An arginine, long and positively charged, sits on a loop at this binding site, which also includes nonpolar strand residues and a pair of helical phenylalanines. The target is a pyridoxamine 5'-phosphate oxidase N-terminal domain-containing protein from unclassified Candidatus Cloacimonadota, and the binder is a 75-residue minibinder. All structures and outcomes here are model predictions, so experiments might show different effects.

Target sequence: MILCKKAKRGTPMKETILALLRKIQPVTLATCERDQPRLRPMTLIVKDQRFYFATGSTDSKSTQLATNPRAEFCLNITTEANSGYLRGSGEMKRVTDQSIRKEIADWAEFIYQFWADSTDPDYCLYELELRQTRYIAPGEMKETISEW

Starting binder: QDYHEVVRKDGDRVEVMLFPAGNKKYYAWALVDRGDRQDLRFIPKDEFKDLKTPEEKAKKAREIALAEAEKKFGQ

Each step is compared with the parent sequence, the best design up to that point.

## Step 1: Position 29

What does Trp29→Arg do on the binder's third strand?

Prediction: The variant ranks better and becomes the parent sequence. Tryptophan lies against target Gln25 and Pro26. Arginine keeps only the Pro26 contact, which binder Leu31 now shares. A slimmer side chain may let the strand settle more closely.

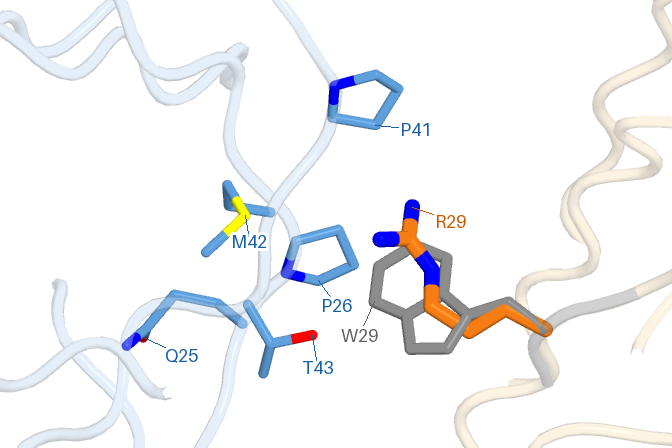
Trp29→Arg near target Gln25, Pro26 and Thr43, with the old side chain gray, the new one orange and target residues blue. In every panel, a dashed line is a polar contact in that particular model; the text follows the consensus of the predictions, so the two can differ.

## Step 2: Positions 9 and 36

How does the binder fare with Lys9→Ile/Asp36→Glu?

Prediction: It ranks about the same, and the parent sequence stays. Position 9, on the first strand, has no lasting target contact with either residue. At loop position 36, both acids merely graze target Arg22.

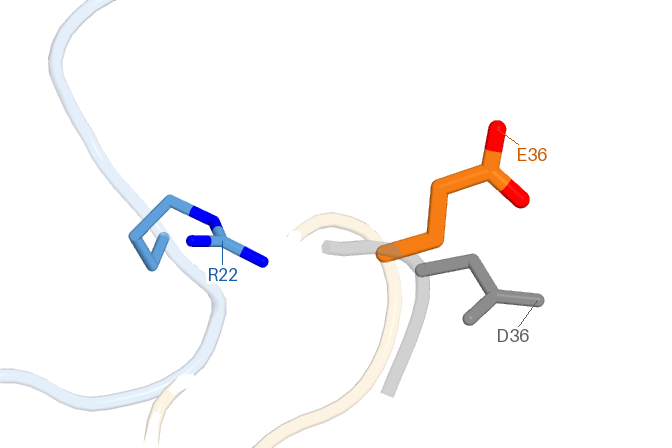
Asp36→Glu beside target Arg22.

## Step 3: Positions 23, 31 and 36

What follows from Asn23→Ser/Leu31→Lys/Asp36→Glu in the binder?

Prediction: The design ranks far worse and is dropped. It cannot be placed reliably on the target, so its contacts are unknown. In the parent sequence, loop residue Asn23 brushes target Phe114, while Leu31 rests on target Pro26. Putting a charge against that nonpolar ring is a plausible cause, but no variant isolates it.

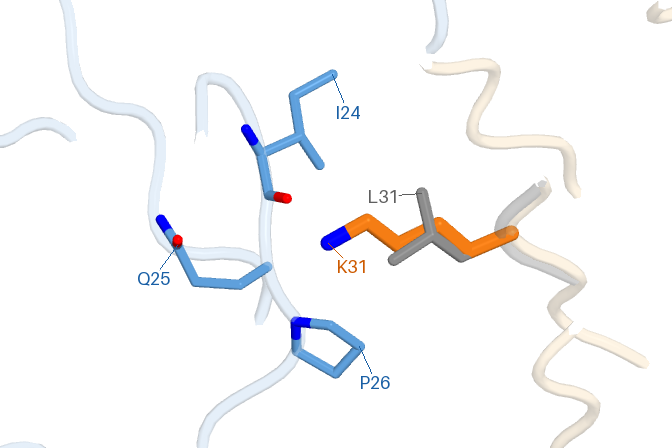
Leu31→Lys near target Ile24, Gln25 and Pro26, with the variant overlaid on the earlier pose.

## Step 4: Position 41

What is the effect of Arg41→Tyr on the binder's fourth strand?

Prediction: Tyrosine ranks worse, so arginine stays. Both make only glancing contact with target Gln113, which leaves the difference unexplained.

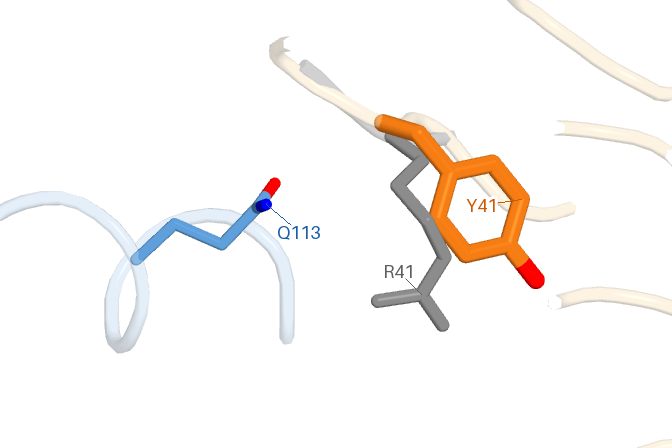
Arg41→Tyr beside target Gln113.

## Step 5: Position 38

On the same strand, how does Gln38→Val compare?

Prediction: It ranks far worse and is discarded. Glutamine nestles against target Arg22 and Ile24 and hydrogen-bonds to the backbone of Lys23 and Ile24. Valine touches all three, but its hydrocarbon side chain cannot form those bonds. Their loss probably outweighs a new contact between binder Phe42 and target Gln113.

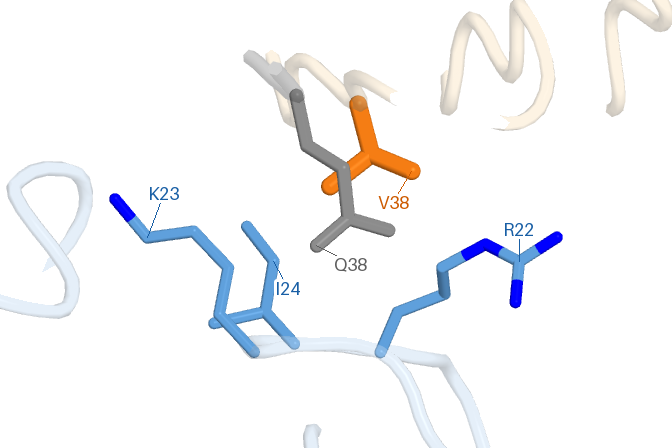
Gln38→Val with target Arg22, Lys23 and Ile24.

## Step 6: Position 72

What happens with Lys72→Met in the binder's helix?

Prediction: The substitution ranks worse and is not kept. Lysine forms a salt bridge with target Glu109, though it also lies near the like charge of target Lys23. Neutral methionine has no stable target contact, suggesting that the attraction is worth more than the repulsion costs.

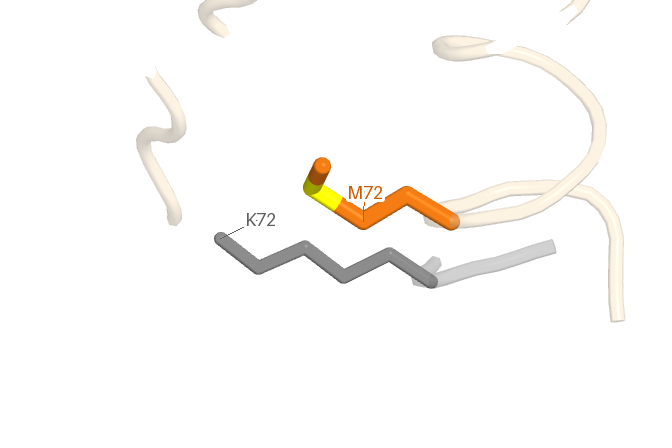
Lys72→Met, with the old binder overlaid on the new pose and no target residue near enough to draw.

## Step 7: Positions 37 and 46

Where does Arg37→Lys/Asp46→Glu place the binder?

Prediction: This pair ranks better, and both substitutions carry forward. Each preserves charge. Position 37, on the fourth strand, skims target Arg22 before and after, and loop position 46 stays clear of the target. The contacts do not account for the gain.

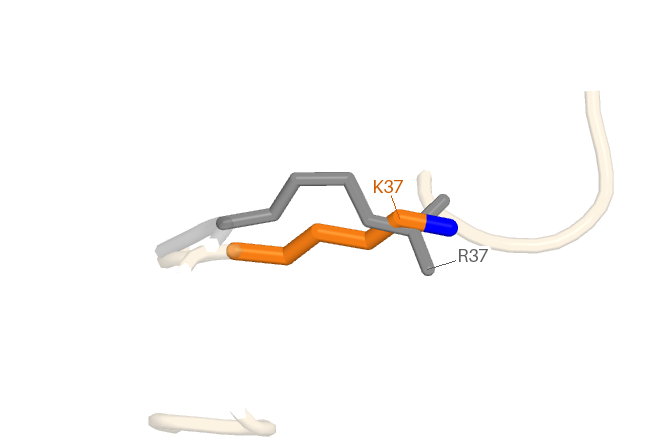
Arg37→Lys, with no target residue near enough to draw.

## Step 8: Positions 25, 40 and 42

What comes of Lys25→Ala/Leu40→Phe/Phe42→Tyr in the binder?

Prediction: The trio ranks worse, leaving the parent sequence unchanged. Loop position 25 loses a faint contact with target Gln113. On the fourth strand, Phe40 meets target Ile24, Thr43 and Phe110 as leucine does. Tyr42 retains the contacts with target Phe110 and Phe114 and the backbone bond to Gln113, and adds a hydrogen bond to Thr43.

Elsewhere, binder Arg29 also bonds to Thr43, Phe19 replaces Met17 on target Pro41, and Tyr26 loses its hold on Gln113. The added bulk may shift the interface unfavorably, though no single substitution can be blamed.

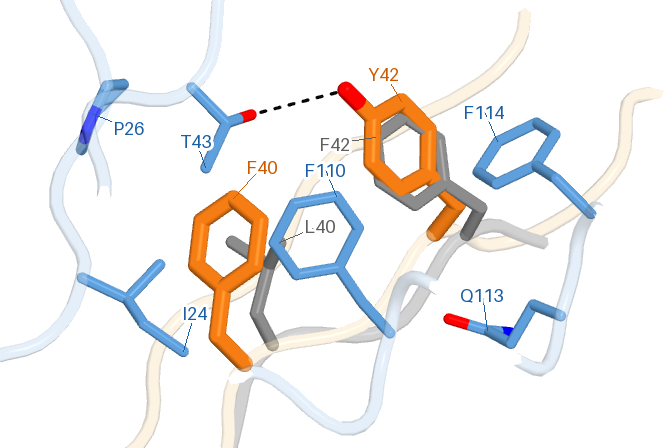
Leu40→Phe/Phe42→Tyr among target Ile24, Thr43, Phe110, Gln113 and Phe114.

## Step 9: Position 2

Near the binder's N-terminus, what does Asp2→Glu do?

Prediction: The ranking is essentially unchanged, and aspartate stays. It has no persistent target contact, and the longer glutamate only just reaches target Pro41.

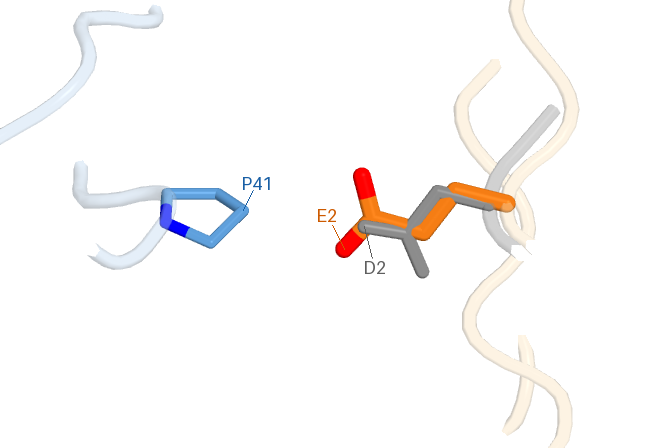
Asp2→Glu near target Pro41.

## Step 10: Position 15

How does Glu15→Tyr fare on the binder's second strand?

Prediction: The variant ranks worse and is set aside. Both residues lie against target Pro26, but with tyrosine present, binder Arg29 and Leu31 lose that contact. Binder Tyr26 also stops packing against target Gln113, while Leu40 gains a backbone bond to it. The aromatic ring may crowd its neighbors off the proline.

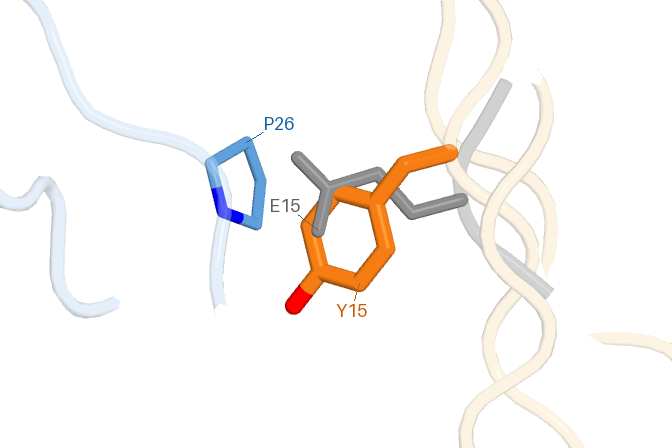
Glu15→Tyr beside target Pro26.

## Step 11: Position 38

What does Gln38→Ile do to the binder?

Prediction: Isoleucine ranks worse, so glutamine remains. Like valine, it contacts target Arg22, Lys23 and Ile24 without the hydrogen bonds, again suggesting that packing cannot replace them. Binder Asp39 also comes close to the like charge of target Glu109.

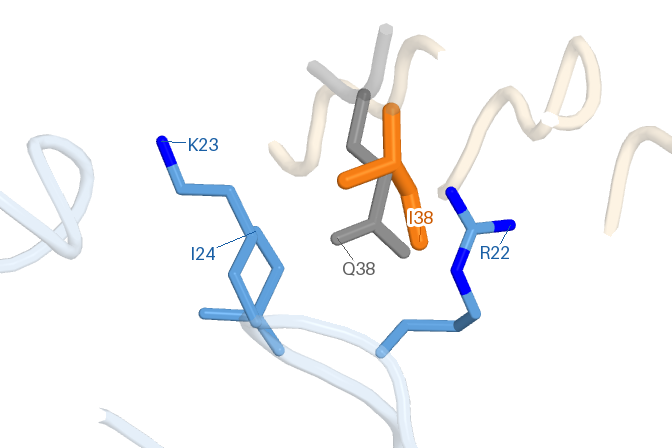
Gln38→Ile with target Arg22, Lys23 and Ile24.

## Step 12: Position 33

On the binder's third strand, what follows from Asp33→Glu?

Prediction: Glutamate ranks better and enters the parent sequence. Either acid forms a salt bridge with target Arg22. Binder Leu40 gains a backbone hydrogen bond to target Gln113, while Gln38 loses its bond to Lys23 but keeps the one to Ile24. The extra methylene may preserve the bridge while letting the sheet sit more comfortably.

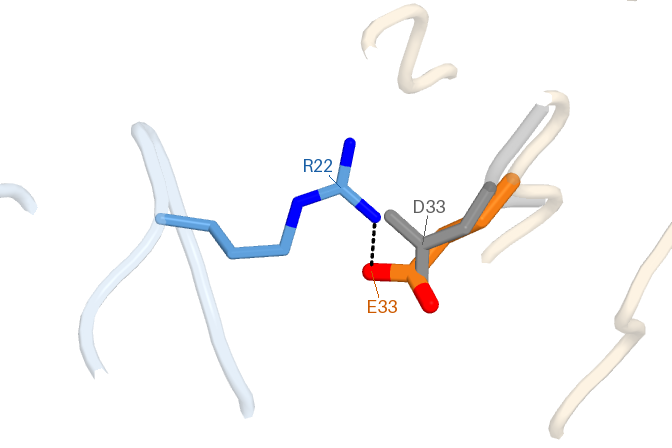
Asp33→Glu beside target Arg22.

## Step 13: Position 36

How does the binder's Asp36→Glu compare on its own?

Prediction: The two versions rank about level, and aspartate is retained. Both hydrogen-bond to target Arg22 through the binder's backbone, so side-chain length probably matters little.

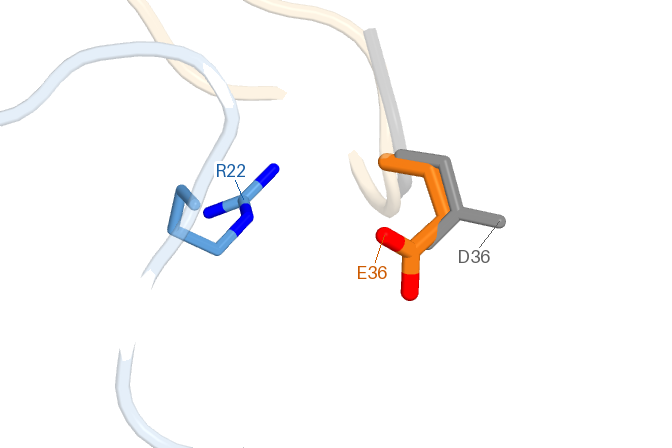
Asp36→Glu with target Arg22.

## Step 14: Positions 17, 39 and 47

What is the result of Met17→Ser/Asp39→Tyr/Glu47→Lys in the binder?

Prediction: The combination ranks better and becomes the parent sequence. On the second strand, position 17 gives up target Pro41, which binder Phe19 now covers. Strand position 39 and loop position 47 have no sustained target contact before or after. Binder Gln38 regains its bond to the backbone of target Lys23, while Tyr26 loses its bond to that of Gln113. The new packing or the reduced negative charge could help, but the contributions cannot be separated.

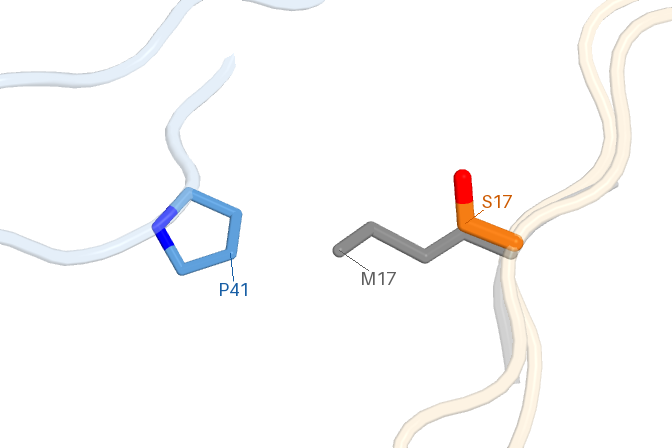
Met17→Ser near target Pro41.

## Step 15: Positions 29, 35 and 38

How does the binder respond to Arg29→Gln/Gly35→Leu/Gln38→Glu?

Prediction: It ranks far worse, and all three substitutions are dropped. Gln29 hardly reaches target Pro26, and binder Leu31 leaves target Ile24. Loop positions 35 and 36 lose their backbone bonds to target Arg22, perhaps because leucine lacks glycine's flexibility. Glu38 gains a salt bridge with Arg22 but forfeits the bonds to the target's backbone, consistent with glutamate lacking an amide donor. Any of these losses could contribute, and binder Tyr26's restored bond to target Gln113 does not offset them.

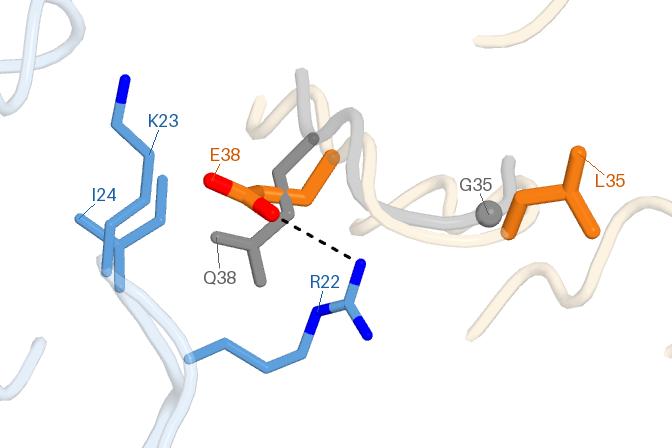
Gly35→Leu/Gln38→Glu with target Arg22, Lys23 and Ile24.

## Step 16: Position 72

What does Lys72→Leu do in the binder's helix?

Prediction: Leucine ranks worse, and lysine stays. As with methionine, the salt bridge to target Glu109 disappears and no contact replaces it, so the positive charge appears to matter.

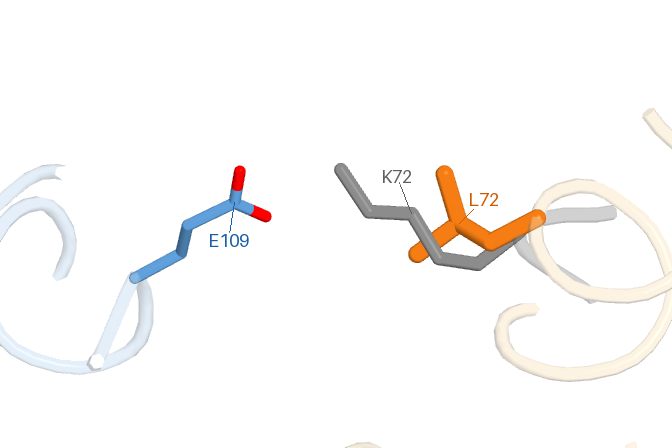
Lys72→Leu near target Glu109.

## What the predictions favor

The best design comes from step 14 and carries Met17→Ser/Trp29→Arg/Asp33→Glu/Arg37→Lys/Asp39→Tyr/Asp46→Glu/Glu47→Lys. It ranks far better than the start, and its interface is predicted with confidence.

Final binder: QDYHEVVRKDGDRVEVSLFPAGNKKYYARALVERGDKQYLRFIPKEKFKDLKTPEEKAKKAREIALAEAEKKFGQ

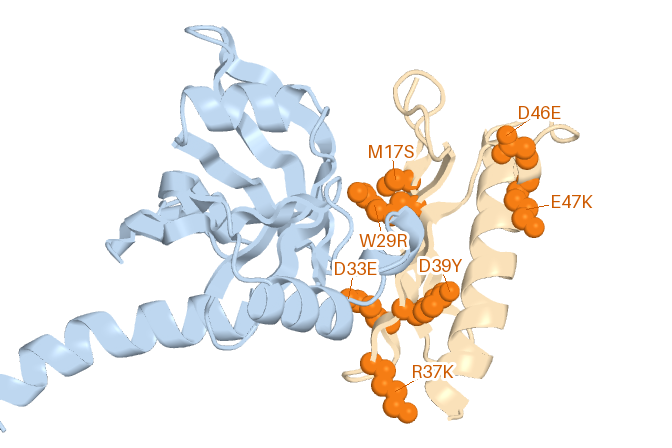
The final complex, with the target pale blue, the binder pale orange and side chains that differ from the start as orange spheres.

The predictions favor polar partners for the target's loops. Binder Gln38 supplies an amide for the backbone of target Lys23 and Ile24. Target Arg22 takes an acid at binder position 33, preferably glutamate, plus backbone bonds from Gly35 and Asp36. Target Glu109 pairs with the positive charge of binder Lys72.

The nonpolar surface is covered by binder Leu31 on target Ile24 and Pro26, Arg29 on Pro26, and Phe19 on Pro41. Binder Leu40, Phe42 and Tyr26 cover the target's Phe110 and Phe114, and the backbones of Leu40 and Phe42 bond to target Gln113.

The predictions argue against losing the amide at binder position 38, removing the charge at 72, or placing aromatic residues at 15, 29 or 41. Lysine at 31, leucine at 35 and larger side chains at 40 and 42 also warrant caution, although they are tested only in combination.